# Mutating a nanobody against an insect acylphosphatase

The target is an acylphosphatase from Neoptera, a group of winged insects. Its site spans a helix, nearby strands and a loop.

Target sequence: MGIPDIRHLISVEFEVFGHVQGCYFTKYTRDLCKKAGITGWVKNSKQGTIVGKMQGPKEEVDKMIDWLSTKGSPGCQIEKCDLRNMGTLNRLDYKTFDIRF

Starting nanobody (VHH): DVQLVESGGGLVQPGGSLRLSCAASGRTDFLYTMGWFRQAPGKEREFVVAIRPGGKIKDAVSLEGRFTISRDNAKNTVYLQINSLRPEDTAVYYCASAFSFTTKVERIKPNMKYWGQGTLVTVSS

Structure prediction before any mutation:
């Protein structure tokens, strides 16, 4: 009897509001997610927000949510970070983390 | 779906202390913001303090640090420690939670998605 992997994969969609475009937010998000083993995508929305989807170990995704909600890229001002479509996964839907346009 | 149930309210003397509890059930794995609000008779519900996975978000400056929030993730429970109680702390205290987070105090209340029924704290004058 094996012990299941104690790290659970989760999926979450996010939208970051504030003065968050034009400050390399998507680049920082991609680089941090790649480093953390998180897959998915991020982009600048037409509404002036940063939107994306993260999939990965819950511990790492939770750390990214904290960063998206409180710190962000240098020079940004974050008002809030909304999360939706949250759930657990058996496997990742993405192979890497990309910036979308 | 999330359900929040507060407990621990009651009658206390000025200068005393109380610990309020808020038990969460349902989809608790994704409750990133939890907090406490209060509503005194004749007043609007006001923000007290909130917490996120990385720690305390913010508290109301007028409360002078007398209100401390903590979280027990194993029990899906958030606590509010109220110290040095004053008659003006008399209110119904509400637990609230959201899937979102903000650092701007004026936006914390509108972002809350789930609310408990409230627990009454009465501080005798």

Numbering is sequential along each chain and follows no antibody scheme. The target's helix presents K58, D62, I65, D66, S69 and T70, its strands I10 and I78 to L83, and its loop M86 to T88.

All structures and outcomes here come from computed predictions of the interface, not from measurements. Every mutation is in the nanobody, and each mutant is built on and compared with the reference, the best design so far.

## Y32->F/F101->W

In CDR1, Y32 hydrogen-bonds to target D62 and packs against D62, I65 and L83. In CDR3, F101 touches target S69 and T70 and pairs backbones with C81. What follows from removing the first residue's hydroxyl and enlarging the second's ring?

The pair is predicted to diminish binding, and the starting design remains the reference. No reliable pose emerges, so the lost hydroxyl, the added bulk or both could be responsible.

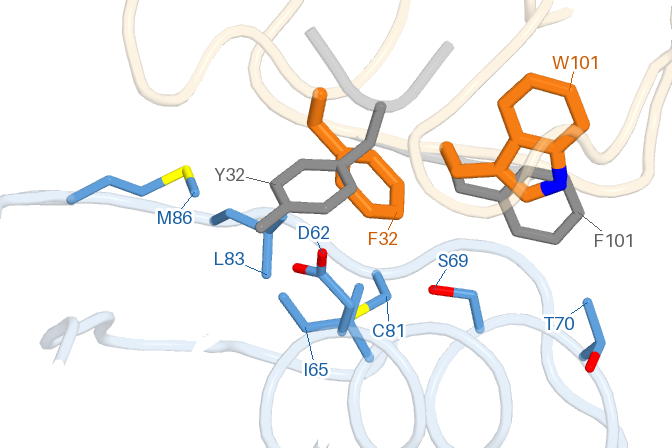
Y32->F/F101->W near target D62, I65, S69 and T70, with old side chains gray, new ones orange and target residues blue. In every panel, a dashed line is a polar contact in that particular model; the text follows the consensus of the predictions, so the two can differ.

## F99->R

F99 in CDR3 rests against target M86. How does arginine fare there?

The calculation disfavors it and cannot place the nanobody with confidence. A charged group is probably a poor partner for the nonpolar methionine.

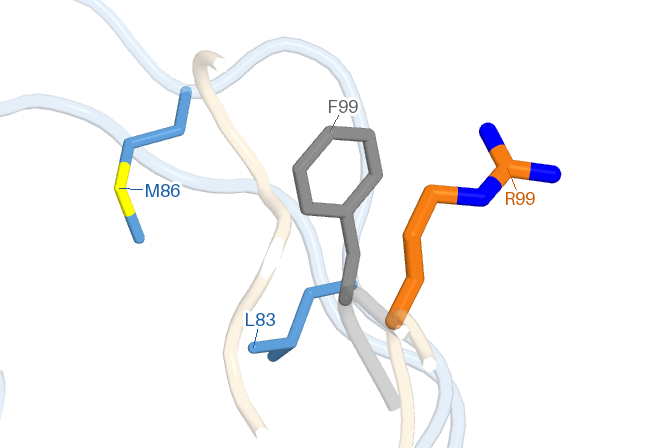
F99->R beside target L83 and M86.

## G54->P

G54 in CDR2 just grazes target D66. What happens when flexible glycine becomes rigid proline?

This mutation is predicted to destabilize the complex. There is no dependable pose to inspect, but the loop may need a shape or a close approach that glycine allows.

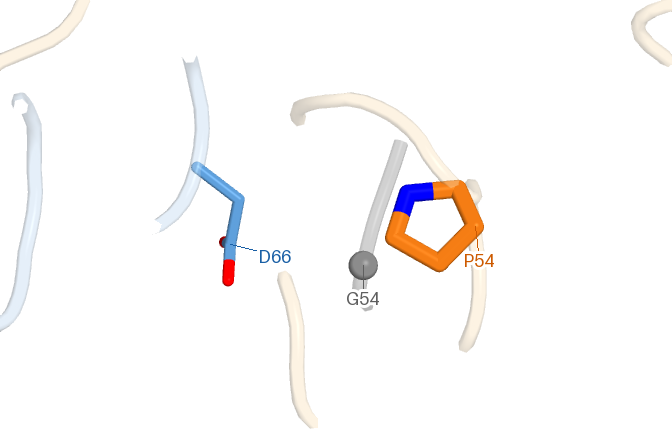
G54->P beside target D66.

## D29->L/F101->V

The backbone of D29 in CDR1 hydrogen-bonds to target K58, while F101 meets target S69, T70 and C81. What do two aliphatic replacements do?

Together they are predicted to boost binding, and the mutant becomes the reference. In a shifted pose, V101 keeps the S69 contact and the C81 backbone bond, while L29 has no steady partner. Nanobody L31 and Y32 gain contact with target M86 as R27 and F30 lose it. Backbone pairing apparently needs no large ring at 101, though neither mutation can be credited alone.

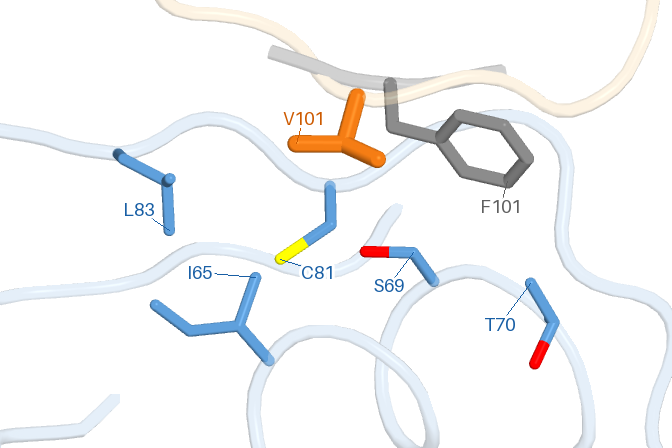
F101->V near target I65, S69, T70, C81 and L83.

## P53->S

P53 in CDR2 lies against target I65. What is the effect of a small polar residue here?

Serine is favored by the calculation and carried forward. It only brushes target D62, but the pose moves again: L29 engages target K58 and F30 regains target I10, while L31 and Y32 leave M86. The benefit may come from a freer loop letting the nanobody resettle.

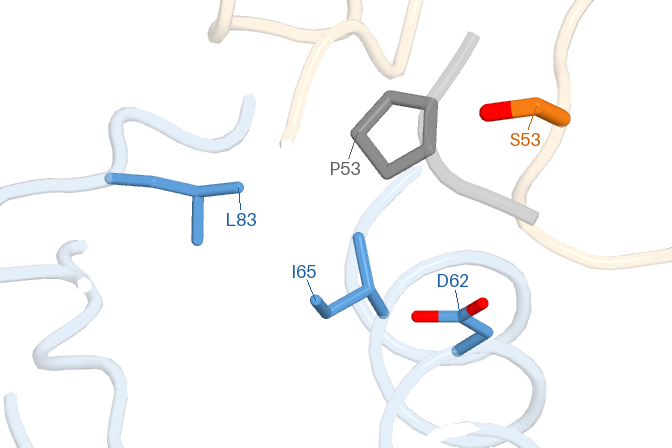
P53->S near target D62, I65 and L83.

## F99->Y

F99 still packs against target M86. Does adding a hydroxyl to its ring matter?

Tyrosine is predicted to diminish binding and is dropped. It still meets M86, but nanobody R52 loses its packing on target T70. As with arginine, added polarity may suit this spot poorly, although the contacts give no clear cause.

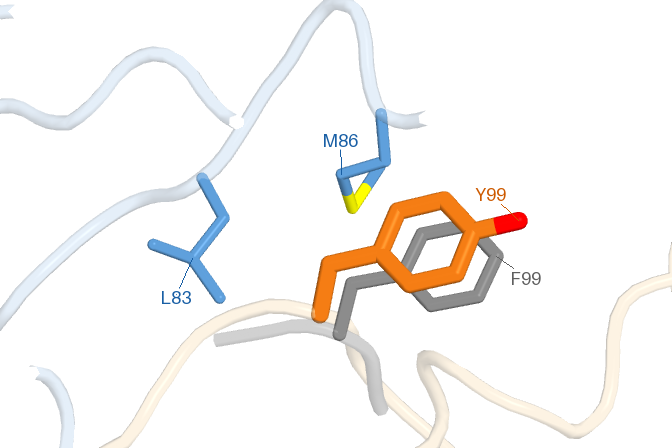
F99->Y beside target L83 and M86.

## F30->L

F30 in CDR1 covers target I10, V12, M86 and G87. How does a smaller hydrophobic side chain compare?

The calculation strongly disfavors it, so F30 stays. L30 reaches only M86, and the nanobody also loses L29's bond to target K58 and R52's contact with target T70. Leucine seems too small to span the nonpolar patch that the ring covers in this pose.

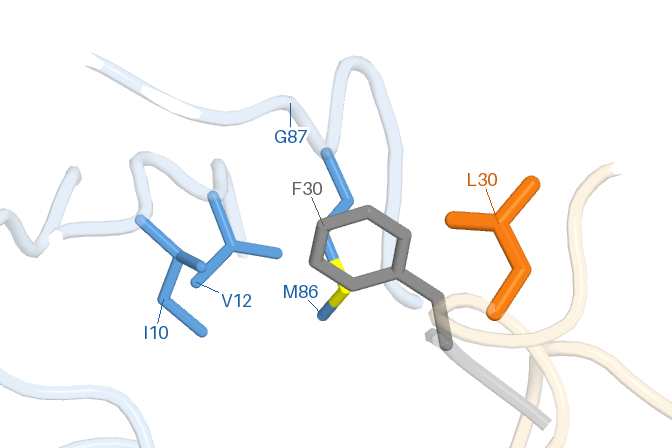
F30->L near target I10, V12, M86 and G87.

## L31->I/R52->S/K56->Y

R52 in CDR2 forms a salt bridge with target D66 and touches T70, whereas L31 in CDR1 and K56 in CDR2 have no lasting contacts. What comes of changing all three?

The combination is predicted to stabilize the complex and becomes the reference. S52 hydrogen-bonds to D66, and Y56 bonds to it through the backbone while packing on D66 and T70. I31 has no steady partner. Nanobody Y32 also gains D66, while F30 leaves target I10 and V12. Serine and tyrosine plausibly share arginine's former polar and packing roles, but their effects are not separated.

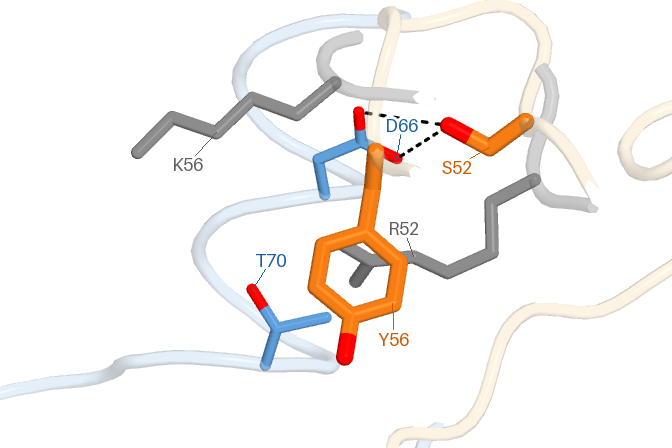
R52->S/K56->Y beside target D66 and T70.

## F30->V

In this reference, F30 touches only target M86. What does shrinking it to valine do?

Predicted binding is essentially unchanged, and the reference keeps F30. V30 makes no steady contact, and nanobody S53 loses its packing on target D62. With the ring already off most of its patch, there was probably little to lose.

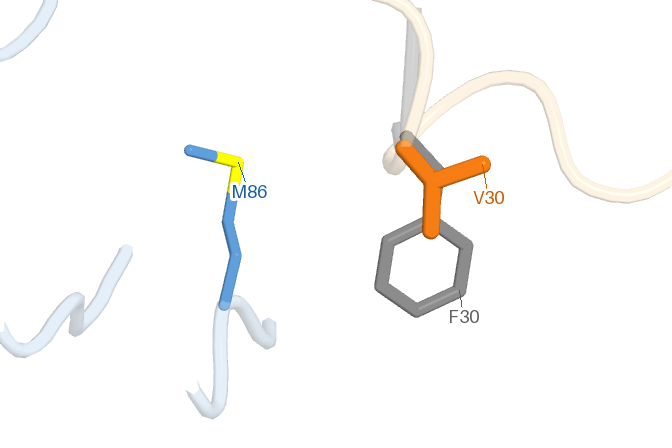
F30->V beside target M86.

## T103->P

T103 in CDR3 sits against target T70. How does the complex respond to proline?

Proline is predicted to boost binding and joins the reference. It keeps the T70 contact. Elsewhere, F30 recovers target I10 and G87 and L29 its bond to target K58, while Y32 lets go of target D66. Proline may hold CDR3 in a shape that fits the site.

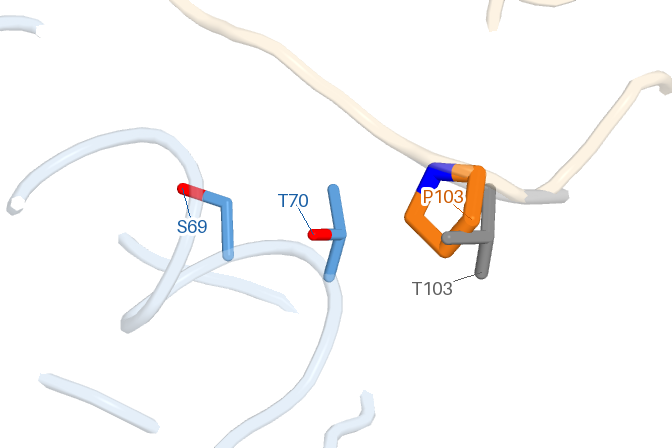
T103->P beside target S69 and T70.

## F30->L/G55->L/F99->D

F30 packs against target I10, M86 and G87, the backbone of G55 in CDR2 bonds to target D66, and F99 skims target L83. What do two leucines and an aspartate bring?

They are predicted to destabilize the complex severely, and none is kept. No trustworthy pose results. A smaller side chain at 30, crowding at 55 and a charge near nonpolar surface at 99 are all possible causes.

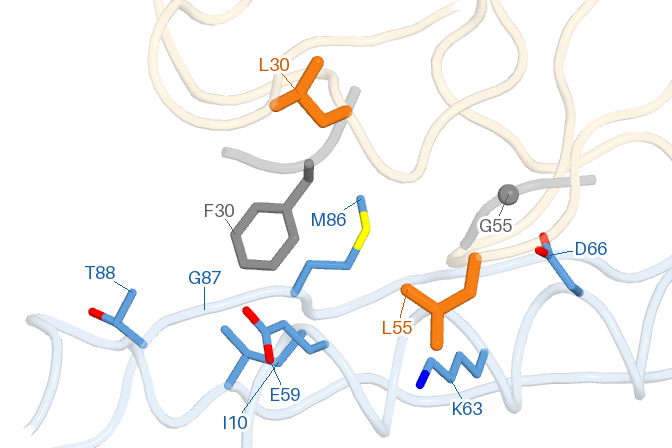
F30->L/G55->L, overlaid on the earlier design's pose, near target I10, K63, D66 and M86.

## T102->V

T102 in CDR3 has no steady contact in this reference, though it initially bonded to the backbone of target E79. What if a methyl group replaces its hydroxyl?

Valine is heavily disfavored by the calculation and is discarded. It packs on target K80, but the pose shifts: L29 loses target K58 and F30 loses target I10, while Y32 regains target D66. Since the two side chains are similar in shape, the hydroxyl probably matters more than the reference's contacts suggest.

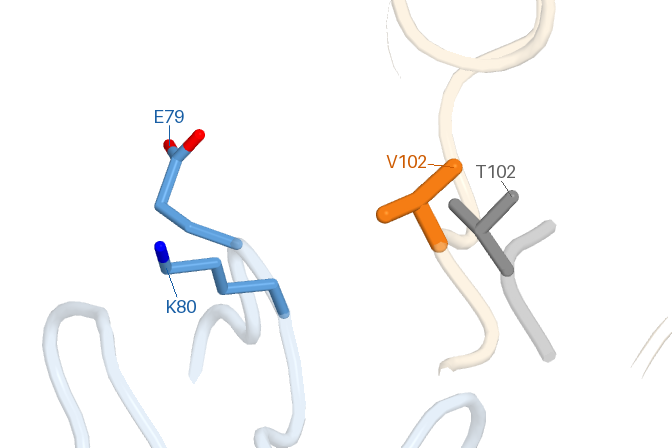
T102->V beside target E79 and K80.

## Y32->P

Y32 now lies against target D62, I65, L83 and M86. What results from trading its aromatic ring for proline?

The calculation favors the trade, making this mutant the reference. P32 retains L83 and M86. Nanobody F99 gains a backbone-to-backbone bond with L83 and packing on M86, and S100 meets target D82, although L29's bond to target K58 and Y56's packing on target D66 disappear. A compact residue may let CDR3 settle closer along the target's strand.

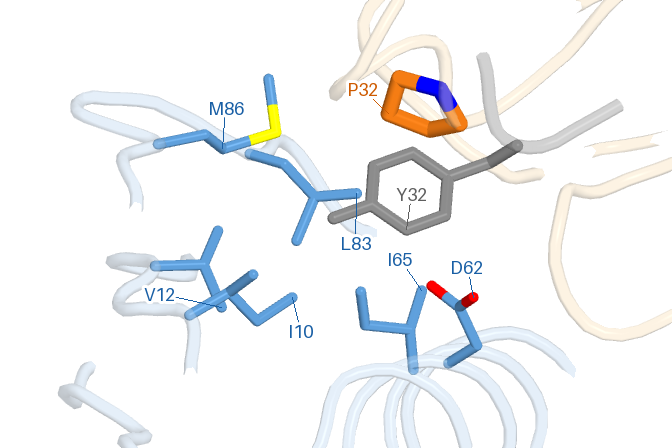
Y32->P near target D62, I65, L83 and M86.

## S100->R/P103->G

Within CDR3, S100 touches target D82, and P103 touches target T70 and I78. How do a long cation and a glycine perform in their places?

This mutant is predicted to diminish binding sharply and is set aside. Its pose is uncertain. Arginine could in principle pair with D82, but its bulk, a loop loosened by glycine, or both may disturb the backbone pairing.

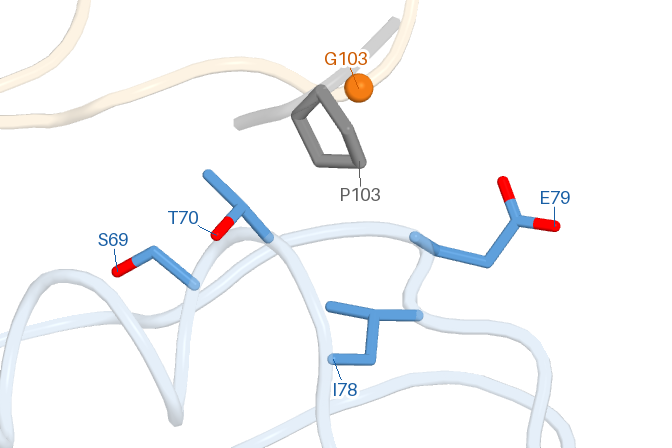
P103->G near target S69, T70, I78 and E79.

## F30->T/S53->H

F30 spreads over target I10, M86, G87 and T88, and S53 hydrogen-bonds to target D62. What happens when the first shrinks and the second grows?

The pair is disfavored by the calculation, so the reference stands. H53 keeps the D62 bond and packs on target K58, D62 and M86, but T30 holds only M86. Nanobody Y56 loses its backbone bond to target D66, and F99 leaves M86. Losing the ring may outweigh histidine's new contacts, or histidine may itself displace CDR2.

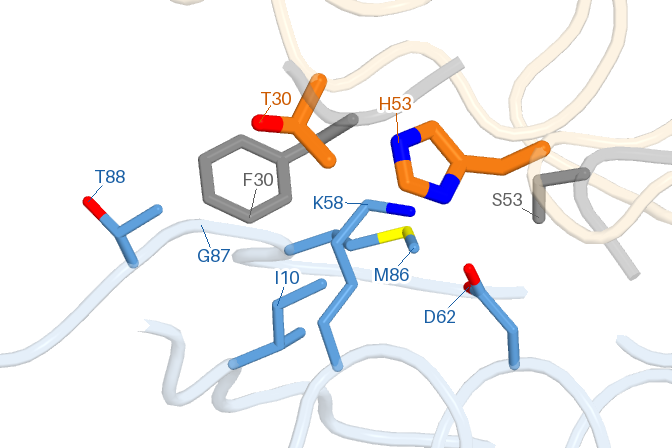
F30->T/S53->H near target I10, K58, D62, M86, G87 and T88.

## G54->R

G54 lightly touches the acidic target residues D62 and D66. What does a positive charge do here?

Arginine is predicted to destabilize the complex greatly and is not kept. It does form salt bridges with target E59 and D66 and packs along D62, K63 and D66. However, nanobody S52 loses its bond to D66, F30 leaves target I10, and P32 leaves target M86. Making room for the side chain seems to cost more than the charge pairs return.

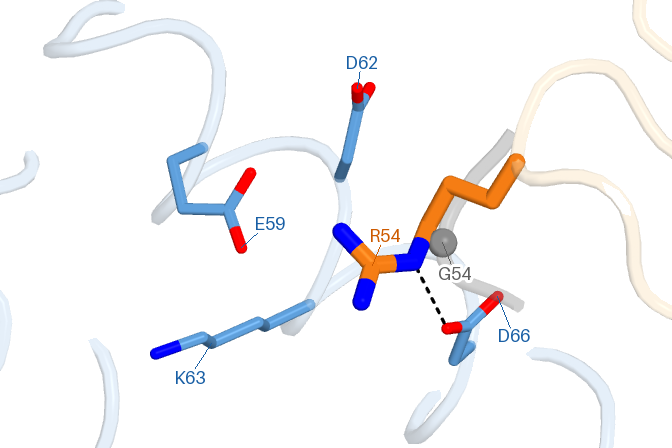
G54->R near target E59, D62, K63 and D66.

## G54->H

The same glycine, close to target D62 and D66, now becomes histidine. How does this shorter side chain fare?

The calculation strongly disfavors it too. H54 packs on both aspartates, but F30 loses target I10 and Y56 its backbone bond to D66. Together with proline and arginine, this suggests that the position depends on glycine's small size or backbone freedom.

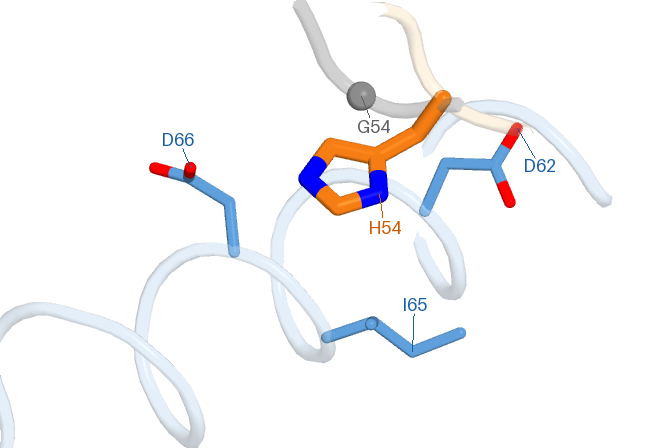
G54->H near target D62, I65 and D66.

## T102->Y

In this reference, T102 hydrogen-bonds to the backbone of target E79 and packs on K80. What changes when its hydroxyl sits on a long aromatic side chain?

Tyrosine is predicted to diminish binding substantially, so threonine stays. Y102 keeps K80 but lacks the E79 bond. Nanobody S100 gains a bond to target D82, while P103 and K104 lose packing on target T70 and E79, respectively. As valine also suggests, a hydroxyl close to the backbone seems to be what counts.

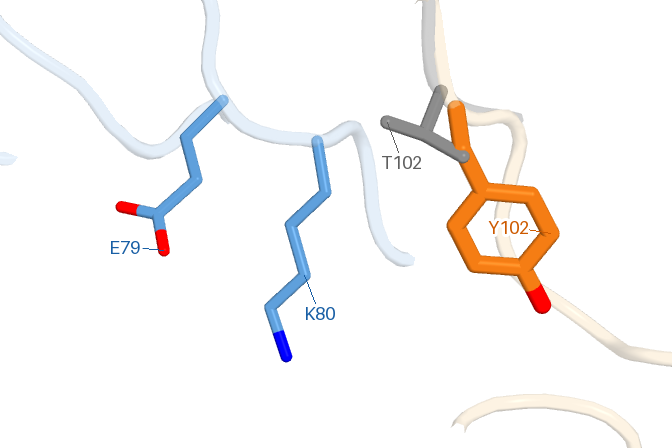
T102->Y beside target E79 and K80.

## P103->I

P103 rests on target T70 and I78. How does a branched hydrophobic residue compare?

Isoleucine is predicted to destabilize the complex, and proline remains. I103 touches T70 but not I78, and nanobody R107 loses its packing on target E79. Proline's advantage over both threonine and isoleucine points to backbone shape as the likely reason.

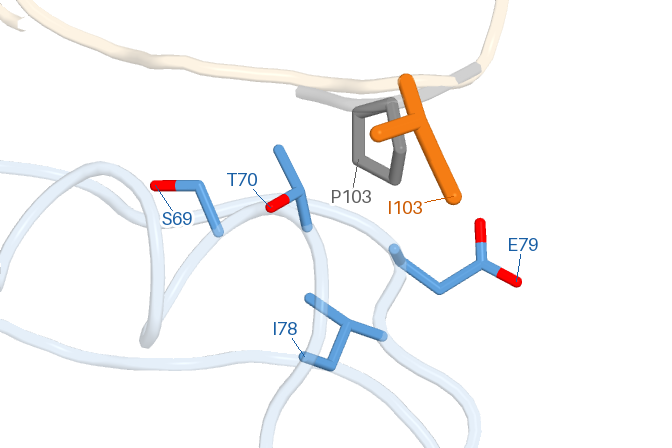
P103->I near target S69, T70, I78 and E79.

## The final design

The best design is the reference established by Y32->P, carrying D29->L/L31->I/Y32->P/R52->S/P53->S/K56->Y/F101->V/T103->P. The calculation favors it by a wide margin over the start and models its interface with confidence.

Final sequence: DVQLVESGGGLVQPGGSLRLSCAASGRTLFIPTMGWFRQAPGKEREFVVAISSGGYIKDAVSLEGRFTISRDNAKNTVYLQINSLRPEDTAVYYCASAFSVTPKVERIKPNMKYWGQGTLVTVSS

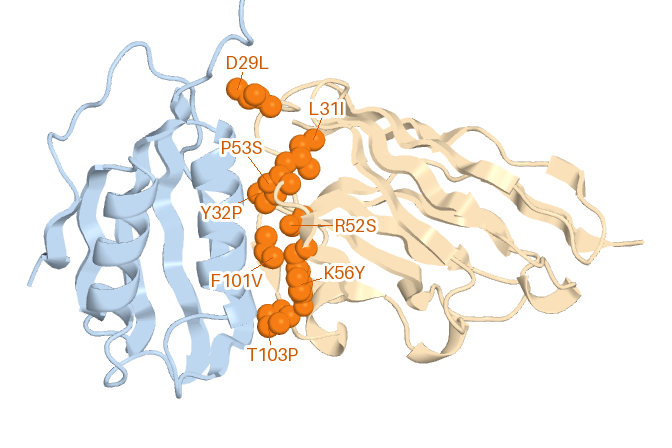
The whole final complex, with the target pale blue, the nanobody pale orange and side chains that differ from the start as orange spheres.

## What this target wants from a binder

The predictions favor a CDR3 laid along the target's strand, with the backbones of F99 and V101 bonded to target L83 and C81. They prefer nonpolar phenylalanine at 99 beside target M86, threonine's short hydroxyl-bearing side chain at 102, and proline at 103. Valine suffices at 101. Nanobody K104 and R107 form modelled salt bridges with target E79, though neither was mutated.

Against the acidic helix, the favored CDR2 has small hydrogen-bonding residues at 52 and 53 facing target D66 and D62, glycine at 54, and tyrosine at 56 over target T70. The support for S52 and Y56 comes only from a combined mutant. In CDR1, the predictions favor an aromatic ring at 30 across target I10 and the M86 loop, with compact proline at 32.

The calculation argues against replacing the nanobody's G54, T102 or P103, adding polarity at 99, and shrinking F30 while it covers its patch. New contacts, even salt bridges, can accompany weaker predicted binding when established ones are lost elsewhere.